A tryptophan on a β-strand, with a short helix beside it, marks this site on a metallothiol transferase from Alphaproteobacteria. The binder is a helical miniprotein of 79 residues. All structures here are computed, and each mutant is judged by a predicted score for its interface, with no affinity measured.

Target sequence: MAGMAVELVGIDHVAINVSDLQKSAAFYEHVFGFTILHTWTTTWMVGRGNVKLGLFYRPDAKSPPDLETVFVVKHVAFLVDGDKFAAAQDALRLSGIPFDGPEDTGIAYSVFFRDPDNIQIELTTYHAASAPS

Starting binder: QLYYSMKELLEEAKALYESGDIDEEEFRSLARRAVAGYILFGDPSDEEREAAVEVLRNALNDPSVSYEEELAAIRRVMQ

In silico complex, binder last:
Amino acid sequence: MAGMAVELVGIDHVAINVSDLQKSAAFYEHVFGFTILHTWTTTWMVGRGNVKLGLFYRPDAKSPPDLETVFVVKHVAFLVDGDKFAAAQDALRLSGIPFDGPEDTGIAYSVFFRDPDNIQIELTTYHAASAPS
Amino acid sequence: QLYYSMKELLEEAKALYESGDIDEEEFRSLARRAVAGYILFGDPSDEEREAAVEVLRNALNDPSVSYEEELAAIRRVMQ
Repeated sequence: MAGMAVELVGIDHVAINVSDLQKSAAFYEHVFGFTILHTWTTTWMVGRGNVKLGLFYRPDAKSPPDLETVFVVKHVAFLVDGDKFAAAQDALRLSGIPFDGPEDTGIAYSVFFRDPDNIQIELTTYHAASAPS
Repeated sequence: QLYYSMKELLEEAKALYESGDIDEEEFRSLARRAVAGYILFGDPSDEEREAAVEVLRNALNDPSVSYEEELAAIRRVMQ
């Protein structure tokens, strides 16, 4: 069966390196209402519903010197319902988390902010005519 | 400043629950946000932070824990 593509059901989780498990877990709980789903010795799984992050404890990790010259994941983007996008911005403001945007990217509106280790997070809501099913 | 906002969030959640405007699950959601904000912005000691994380993992993450027990647990870690 040459040419058969791998069939996916979705993204199960994203794994990120963190300098401080407790601080990162608190960040994702404070912003998104994630909870601690499972803990290993140096890795925590946090999430809510089908949205999960693996937090990998790397206290000696260093930021890359220039993200434009390395091949890394640019950001993690989360989908937000259109009728909740303004409330999401208000929640970030009340949480004291600076963000860029909202920006119209042509098919969606987005805001961008950073987690405690400067991983870029995007909140995206599609224009009604552009929403994927 | 944000720590003060987290204490305000907790007090508002408490008032809303006690007046019947929100249920216990809604209270836990707001309380978790407040405790998480304390960990982020309240500058806790390592010991205080560990205790606050245990509140998030246990008292506020277990629906069998009563409101009174949850509030007592939060008060032990968030002054």

The binder's second helix lies across the target helix that carries Q22, A26, E29 and H30. Its third helix reaches the target's D20 and Q22 and the tryptophan, W44. Every mutation is made in the binder, and each mutant is compared with the current lead, initially the starting design.

The mutant G37T changes a glycine in the second helix that only grazes target H30. Predicted binding is greatly reduced. No reliable complex emerges, so the new contacts are unknown. A β-branched side chain may be hard to accommodate where the helix passes so close to the target.

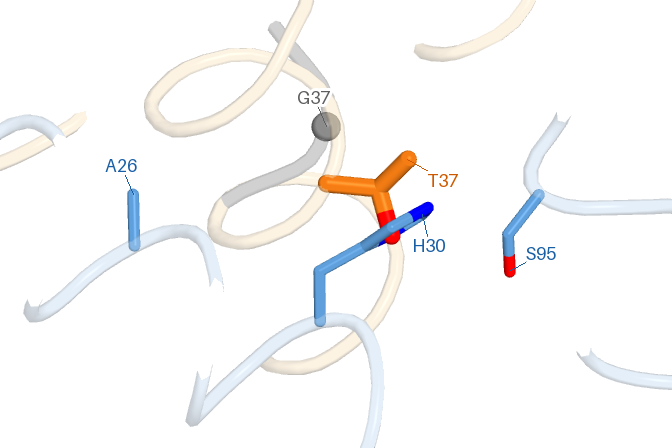
G37T overlaid on the earlier pose near target A26, H30 and S95, with the old residue gray, the new one orange and target residues blue. These views use one predicted model apiece and draw its polar contacts as dashes; the text follows the consensus of the predictions, so the two can differ.

V53L replaces a third-helix valine that rests against target Q22 and W44. The mutant is far inferior by the score, and its placement is uncertain. Leucine is also hydrophobic but reaches farther, which suggests that the space beside the tryptophan is selective about shape.

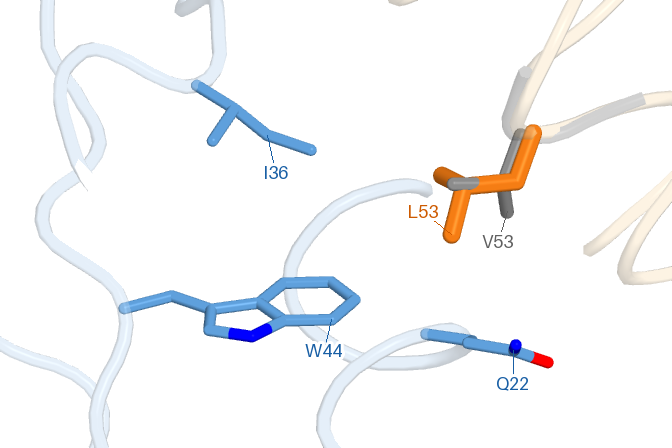
V53L with target Q22, I36 and W44.

M6Q, R33I and R49E are made together. In the binder's first helix, M6 touches target H30; in the second, R33 hydrogen-bonds to the target's H30 backbone and S95; in the third, R49 forms a salt bridge with target D20 and a hydrogen bond with Q22. The predicted effect is strongly negative, with no dependable pose. Glutamate could repel D20, and isoleucine has no side-chain hydrogen-bond donor, but the effects cannot be separated.

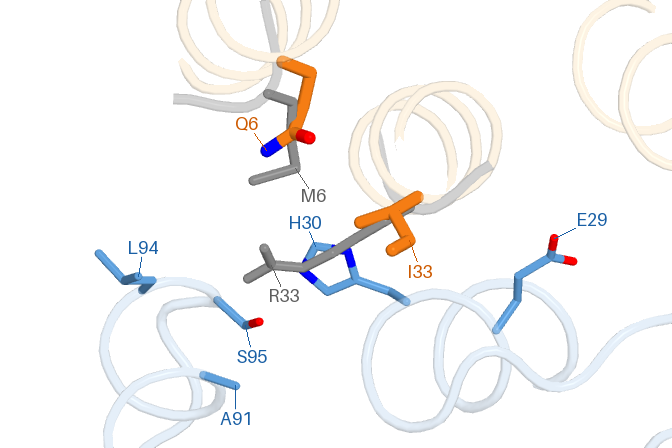
R33I and M6Q overlaid on the earlier pose, with target residues including E29, H30 and S95.

Another mutant combines R32E, R49K and V53I. Binder R32, in the second helix, pairs with target E29 and leans on T35, while R49 and V53 cover the target's D20, Q22 and W44. The combination is computed to be highly unfavorable and yields no trustworthy complex. Placing a negative charge opposite E29 is a plausible cause, although either conservative substitution could contribute.

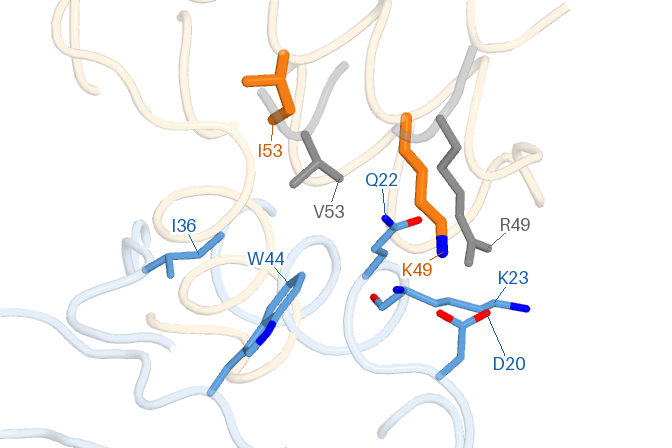
R49K and V53I overlaid on the earlier pose near target D20, Q22 and W44.

S5P alters a loop serine, just before the first helix, that has no lasting contact with the target. It is predicted to improve binding and becomes the current lead. The proline makes no lasting contact either. Elsewhere, binder N61 gains a hydrogen bond to the backbone of target I36, while binder L2, M6 and L56 lose their contacts with target G96, H30 and E29, respectively. Proline may stiffen the approach to the helix, but the contacts do not explain the gain.

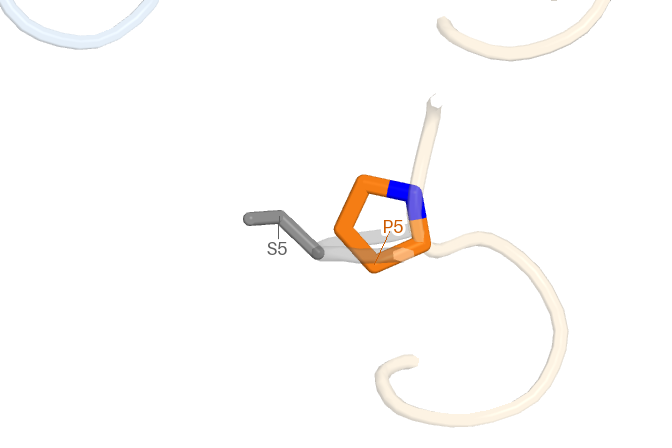
S5P with the earlier binder overlaid on the mutant's pose and no target residue near enough to draw.

R49F puts an aromatic ring in place of the arginine that bonds to target D20 and Q22. Predicted binding falls sharply. The phenylalanine lies against target Q22 and K23 but makes neither the salt bridge nor the hydrogen bond. Nonpolar contact appears to be a poor substitute on this polar patch.

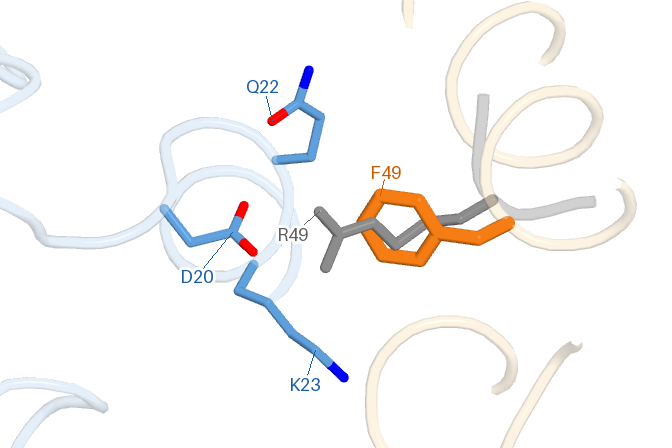
R49F with target D20, Q22 and K23.

E50L changes the neighboring glutamate, which only brushes target Q22. This mutant is inferior by the score. Leucine makes the same marginal contact, so the interface offers no clear explanation; a largely exposed position may simply suit a polar residue.

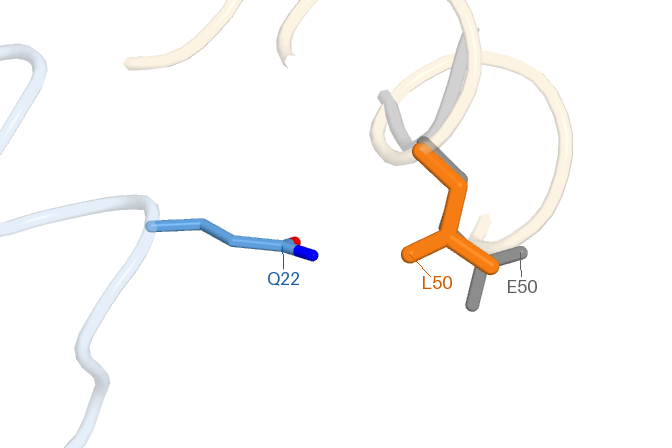
E50L beside target Q22.

I39V removes one carbon from a second-helix isoleucine that sits against target A26. The predicted effect is large and negative. Valine still touches A26. It may fill the space less well in this setting, although the preserved contact gives little account of so large a loss.

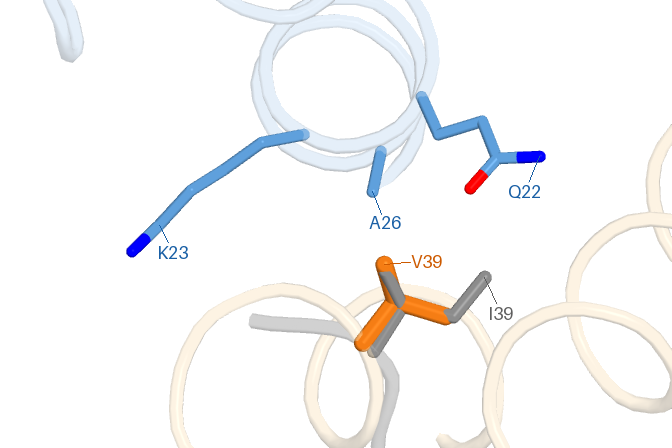
I39V with target Q22, K23 and A26.

R32H exchanges the arginine that pairs with target E29 and touches T35. It is predicted to impair binding severely, and the binder's position is left unresolved. Histidine is shorter and mostly neutral, so it probably cannot sustain the salt bridge. That reading also fits the mutant containing R32E.

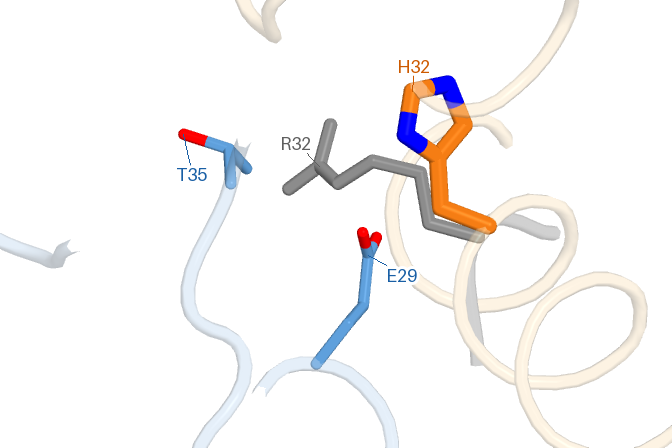
R32H with target E29 and T35.

L9R, I39V and F41Y are combined next. Binder L9, in the first helix, has no persistent target contact, I39 meets target A26, and F41, in the second helix, rests on target H30. The mutant is computed to be very unfavorable and has no credible pose. I39V is already costly alone, and arginine at position 9 might disturb the binder's own helix packing. The result says little about the tyrosine.

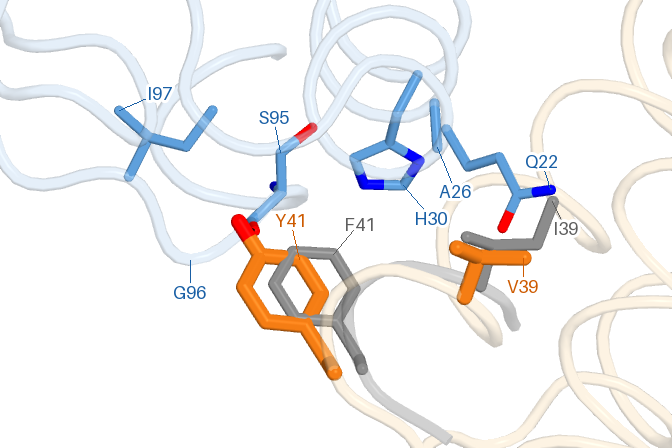
F41Y and I39V with target residues including A26, H30 and S95.

R49Q substitutes a neutral polar side chain for the arginine that engages target D20 and Q22. Predicted binding is much reduced. Glutamine still touches Q22 and hydrogen-bonds to it, and binder I39 gains a backbone hydrogen bond with target K23, but the salt bridge is gone. This points to the charge pair with D20 as a major part of what arginine supplies.

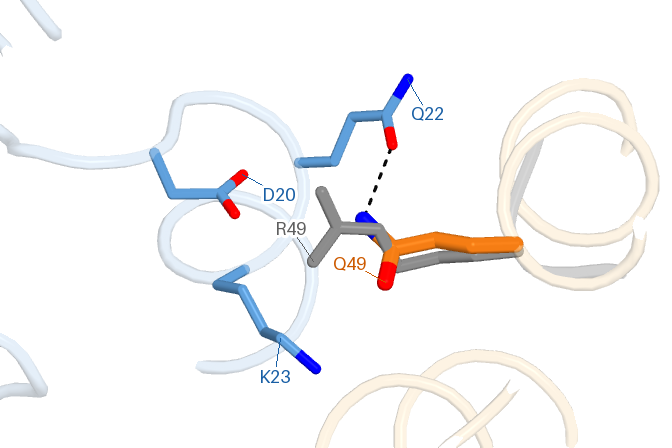
R49Q with target D20, Q22 and K23.

R49Y replaces the same arginine, the partner of target D20 and Q22, with an aromatic residue bearing a hydroxyl. The predicted effect is negative, though less so than for phenylalanine or glutamine. Tyrosine scarcely reaches Q22. Binder R57, in the loop after the third helix, gives up a hydrogen bond to target T39 and gains one to Q22, along with a salt bridge to E29. These new bonds may partly offset the loss at D20.

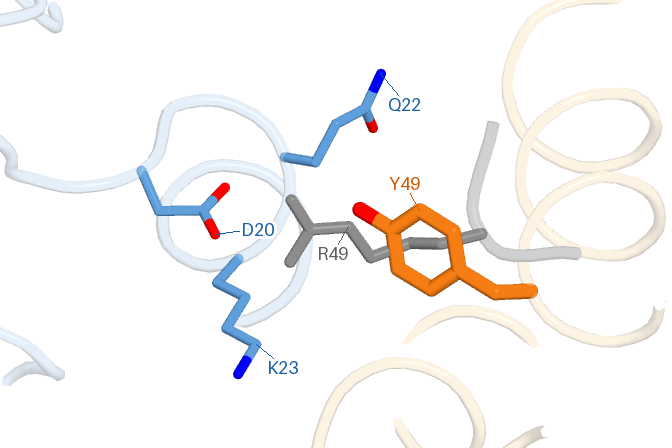
R49Y with target D20, Q22 and K23.

L40I changes a second-helix leucine nestled against target A26, F27 and H30. The mutant is markedly inferior by the score, and no convincing complex forms. The two side chains are isomers, so the likely problem is shape: isoleucine branches next to the backbone, where it may crowd the helix and fit the target less closely.

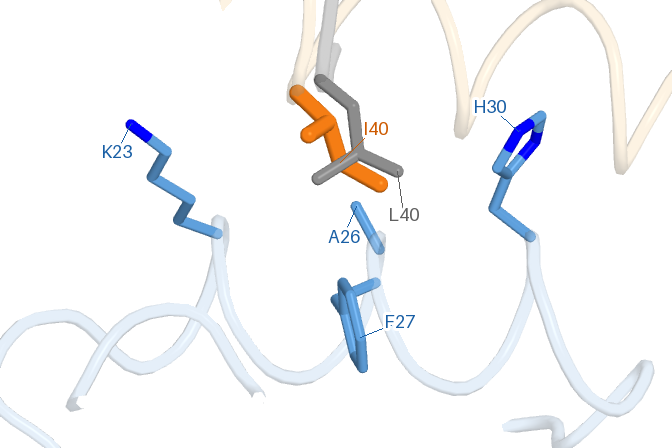
L40I with target K23, A26, F27 and H30.

I39V and F41Y appear again, now with L56M. Binder I39 and F41 touch target A26 and H30, respectively, while L56, in the third helix, has no stable target contact in the current lead. Predicted binding is improved, and this mutant becomes the current lead with all three mutations.

Binder V39 stays on target A26, and Y41 hydrogen-bonds to the backbone of target S95. M56 spreads across the target's A25, A26, E29 and I36, and its backbone hydrogen-bonds to that of I36. Binder N58, in the following loop, also pairs with the I36 backbone and bonds to target T35, while binder R57 and N61 lose their earlier holds on this strand. The flexible methionine plausibly settles between the target's helix and strand, but no mutant isolates its effect. Since I39V is unfavorable alone, it may be merely tolerated here.

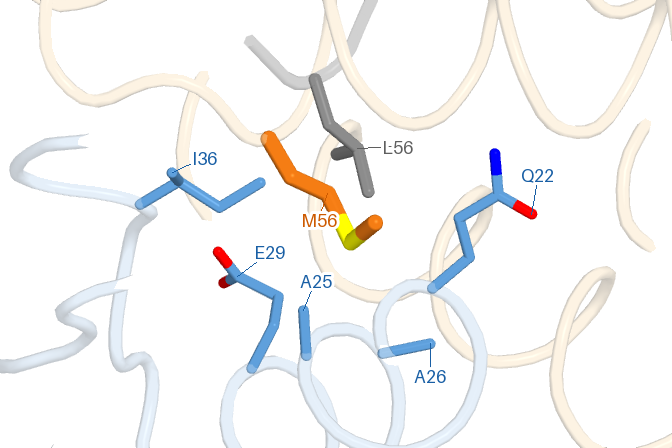
L56M with target Q22, A25, A26, E29 and I36.

L9R, D43K and R49K change two binder residues without regular target contacts, L9 and the loop residue D43, together with the arginine bonded to target D20 and Q22. The set is predicted to impair binding greatly, and the pose is unreliable. L9R and R49K have each appeared in another unfavorable combination, but neither is tested alone, so the cause remains open.

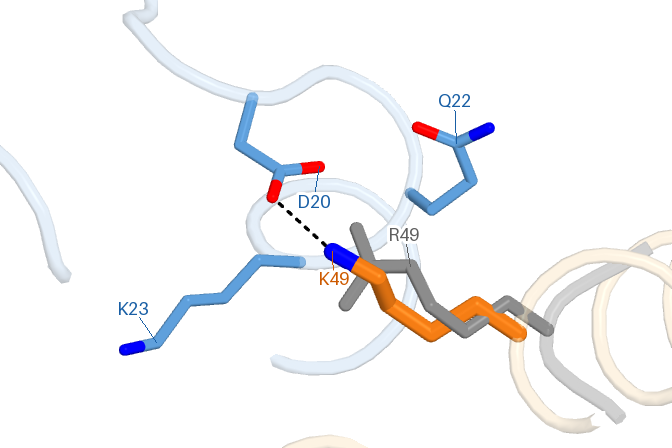
R49K with target D20, Q22 and K23.

Y41H, M56R and R57Q alter the tyrosine bonded to target S95, the methionine lying between the target's helix and strand, and an arginine that now only skims target T35, I36 and T39. The predicted effect is strongly negative, and the complex is poorly defined. Histidine may be too short to reach the S95 backbone, and arginine would bring a charge among the target's nonpolar A25, A26 and I36. Either could contribute.

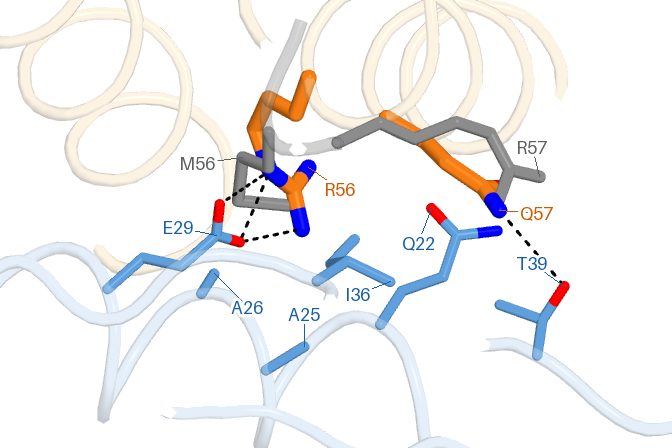
M56R and R57Q with target residues including A25, A26, E29 and I36.

R49K, V53T and M56A act along the third helix, where the existing residues engage target D20 and Q22, Q22 and W44, and the patch around I36, respectively. This mutant is far inferior by the score. Lysine keeps the D20 salt bridge but lacks the hydrogen bond to Q22, threonine retains only W44, and alanine only I36. Binder N58 also lets go of target T35, and binder R33 loses packing against target H30, although binder L60 gains contact with target L37. Evidently the salt bridge cannot carry an interface that thins in several places at once.

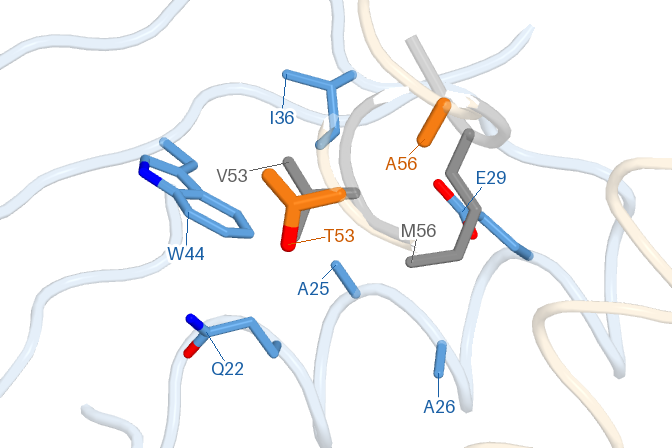
M56A and V53T with target residues including Q22, A26, I36 and W44.

A36T, E50T and N58I change a second-helix alanine pressed against target A26, E29 and H30, the glutamate at the fringe of target Q22, and the asparagine lying along target T35, I36 and L37. The combination is computed to be highly unfavorable, with no well-defined pose. Threonine may be too bulky at position 36, and isoleucine cannot make the side-chain hydrogen bond to T35, but their shares are unknown.

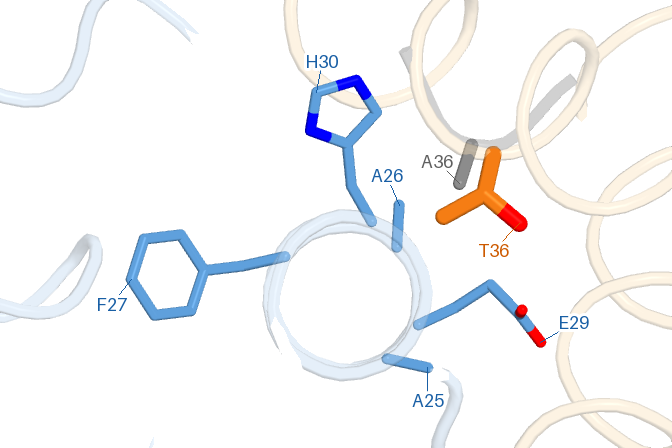
A36T overlaid on the earlier pose, with target residues including A26, E29 and H30.

The best design overall carries S5P, I39V, F41Y and L56M. It is far superior to the starting design by the score, and its interface is predicted with confidence.

Final binder: QLYYPMKELLEEAKALYESGDIDEEEFRSLARRAVAGYVLYGDPSDEEREAAVEVMRNALNDPSVSYEEELAAIRRVMQ

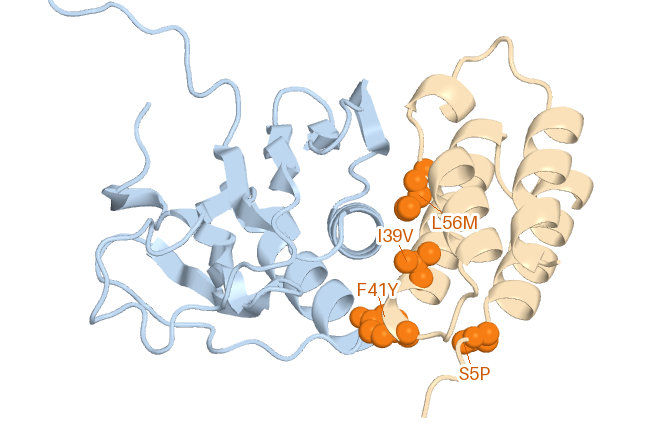
The final complex, with the target pale blue, the binder pale orange and the side chains that differ from the start as orange spheres.

Against this target, the predictions favor a closely fitted nonpolar center with polar anchors around it. At the center, binder L40 meets target A26, F27 and H30, with small residues at binder positions 36 and 37, and V53 meets target Q22 and W44. Position 39 favors isoleucine when changed alone, though valine is accepted alongside Y41 and M56. The clearest anchors are two binder arginines, R32 opposite target E29 and R49 opposite target D20 and Q22, while binder R33 bonds to target H30 and S95.

The favored design extends this surface with Y41 reaching the target's S95 backbone, M56 between the target's helix and strand, and N58 along that strand, although these are supported only in combination. Away from the contacts, the predictions prefer proline at binder position 5 and glutamate over leucine at 50. They argue against removing the positive charge at 32 or 49, putting threonine at 37, or assuming that similar hydrophobic side chains are interchangeable at 40 and 53.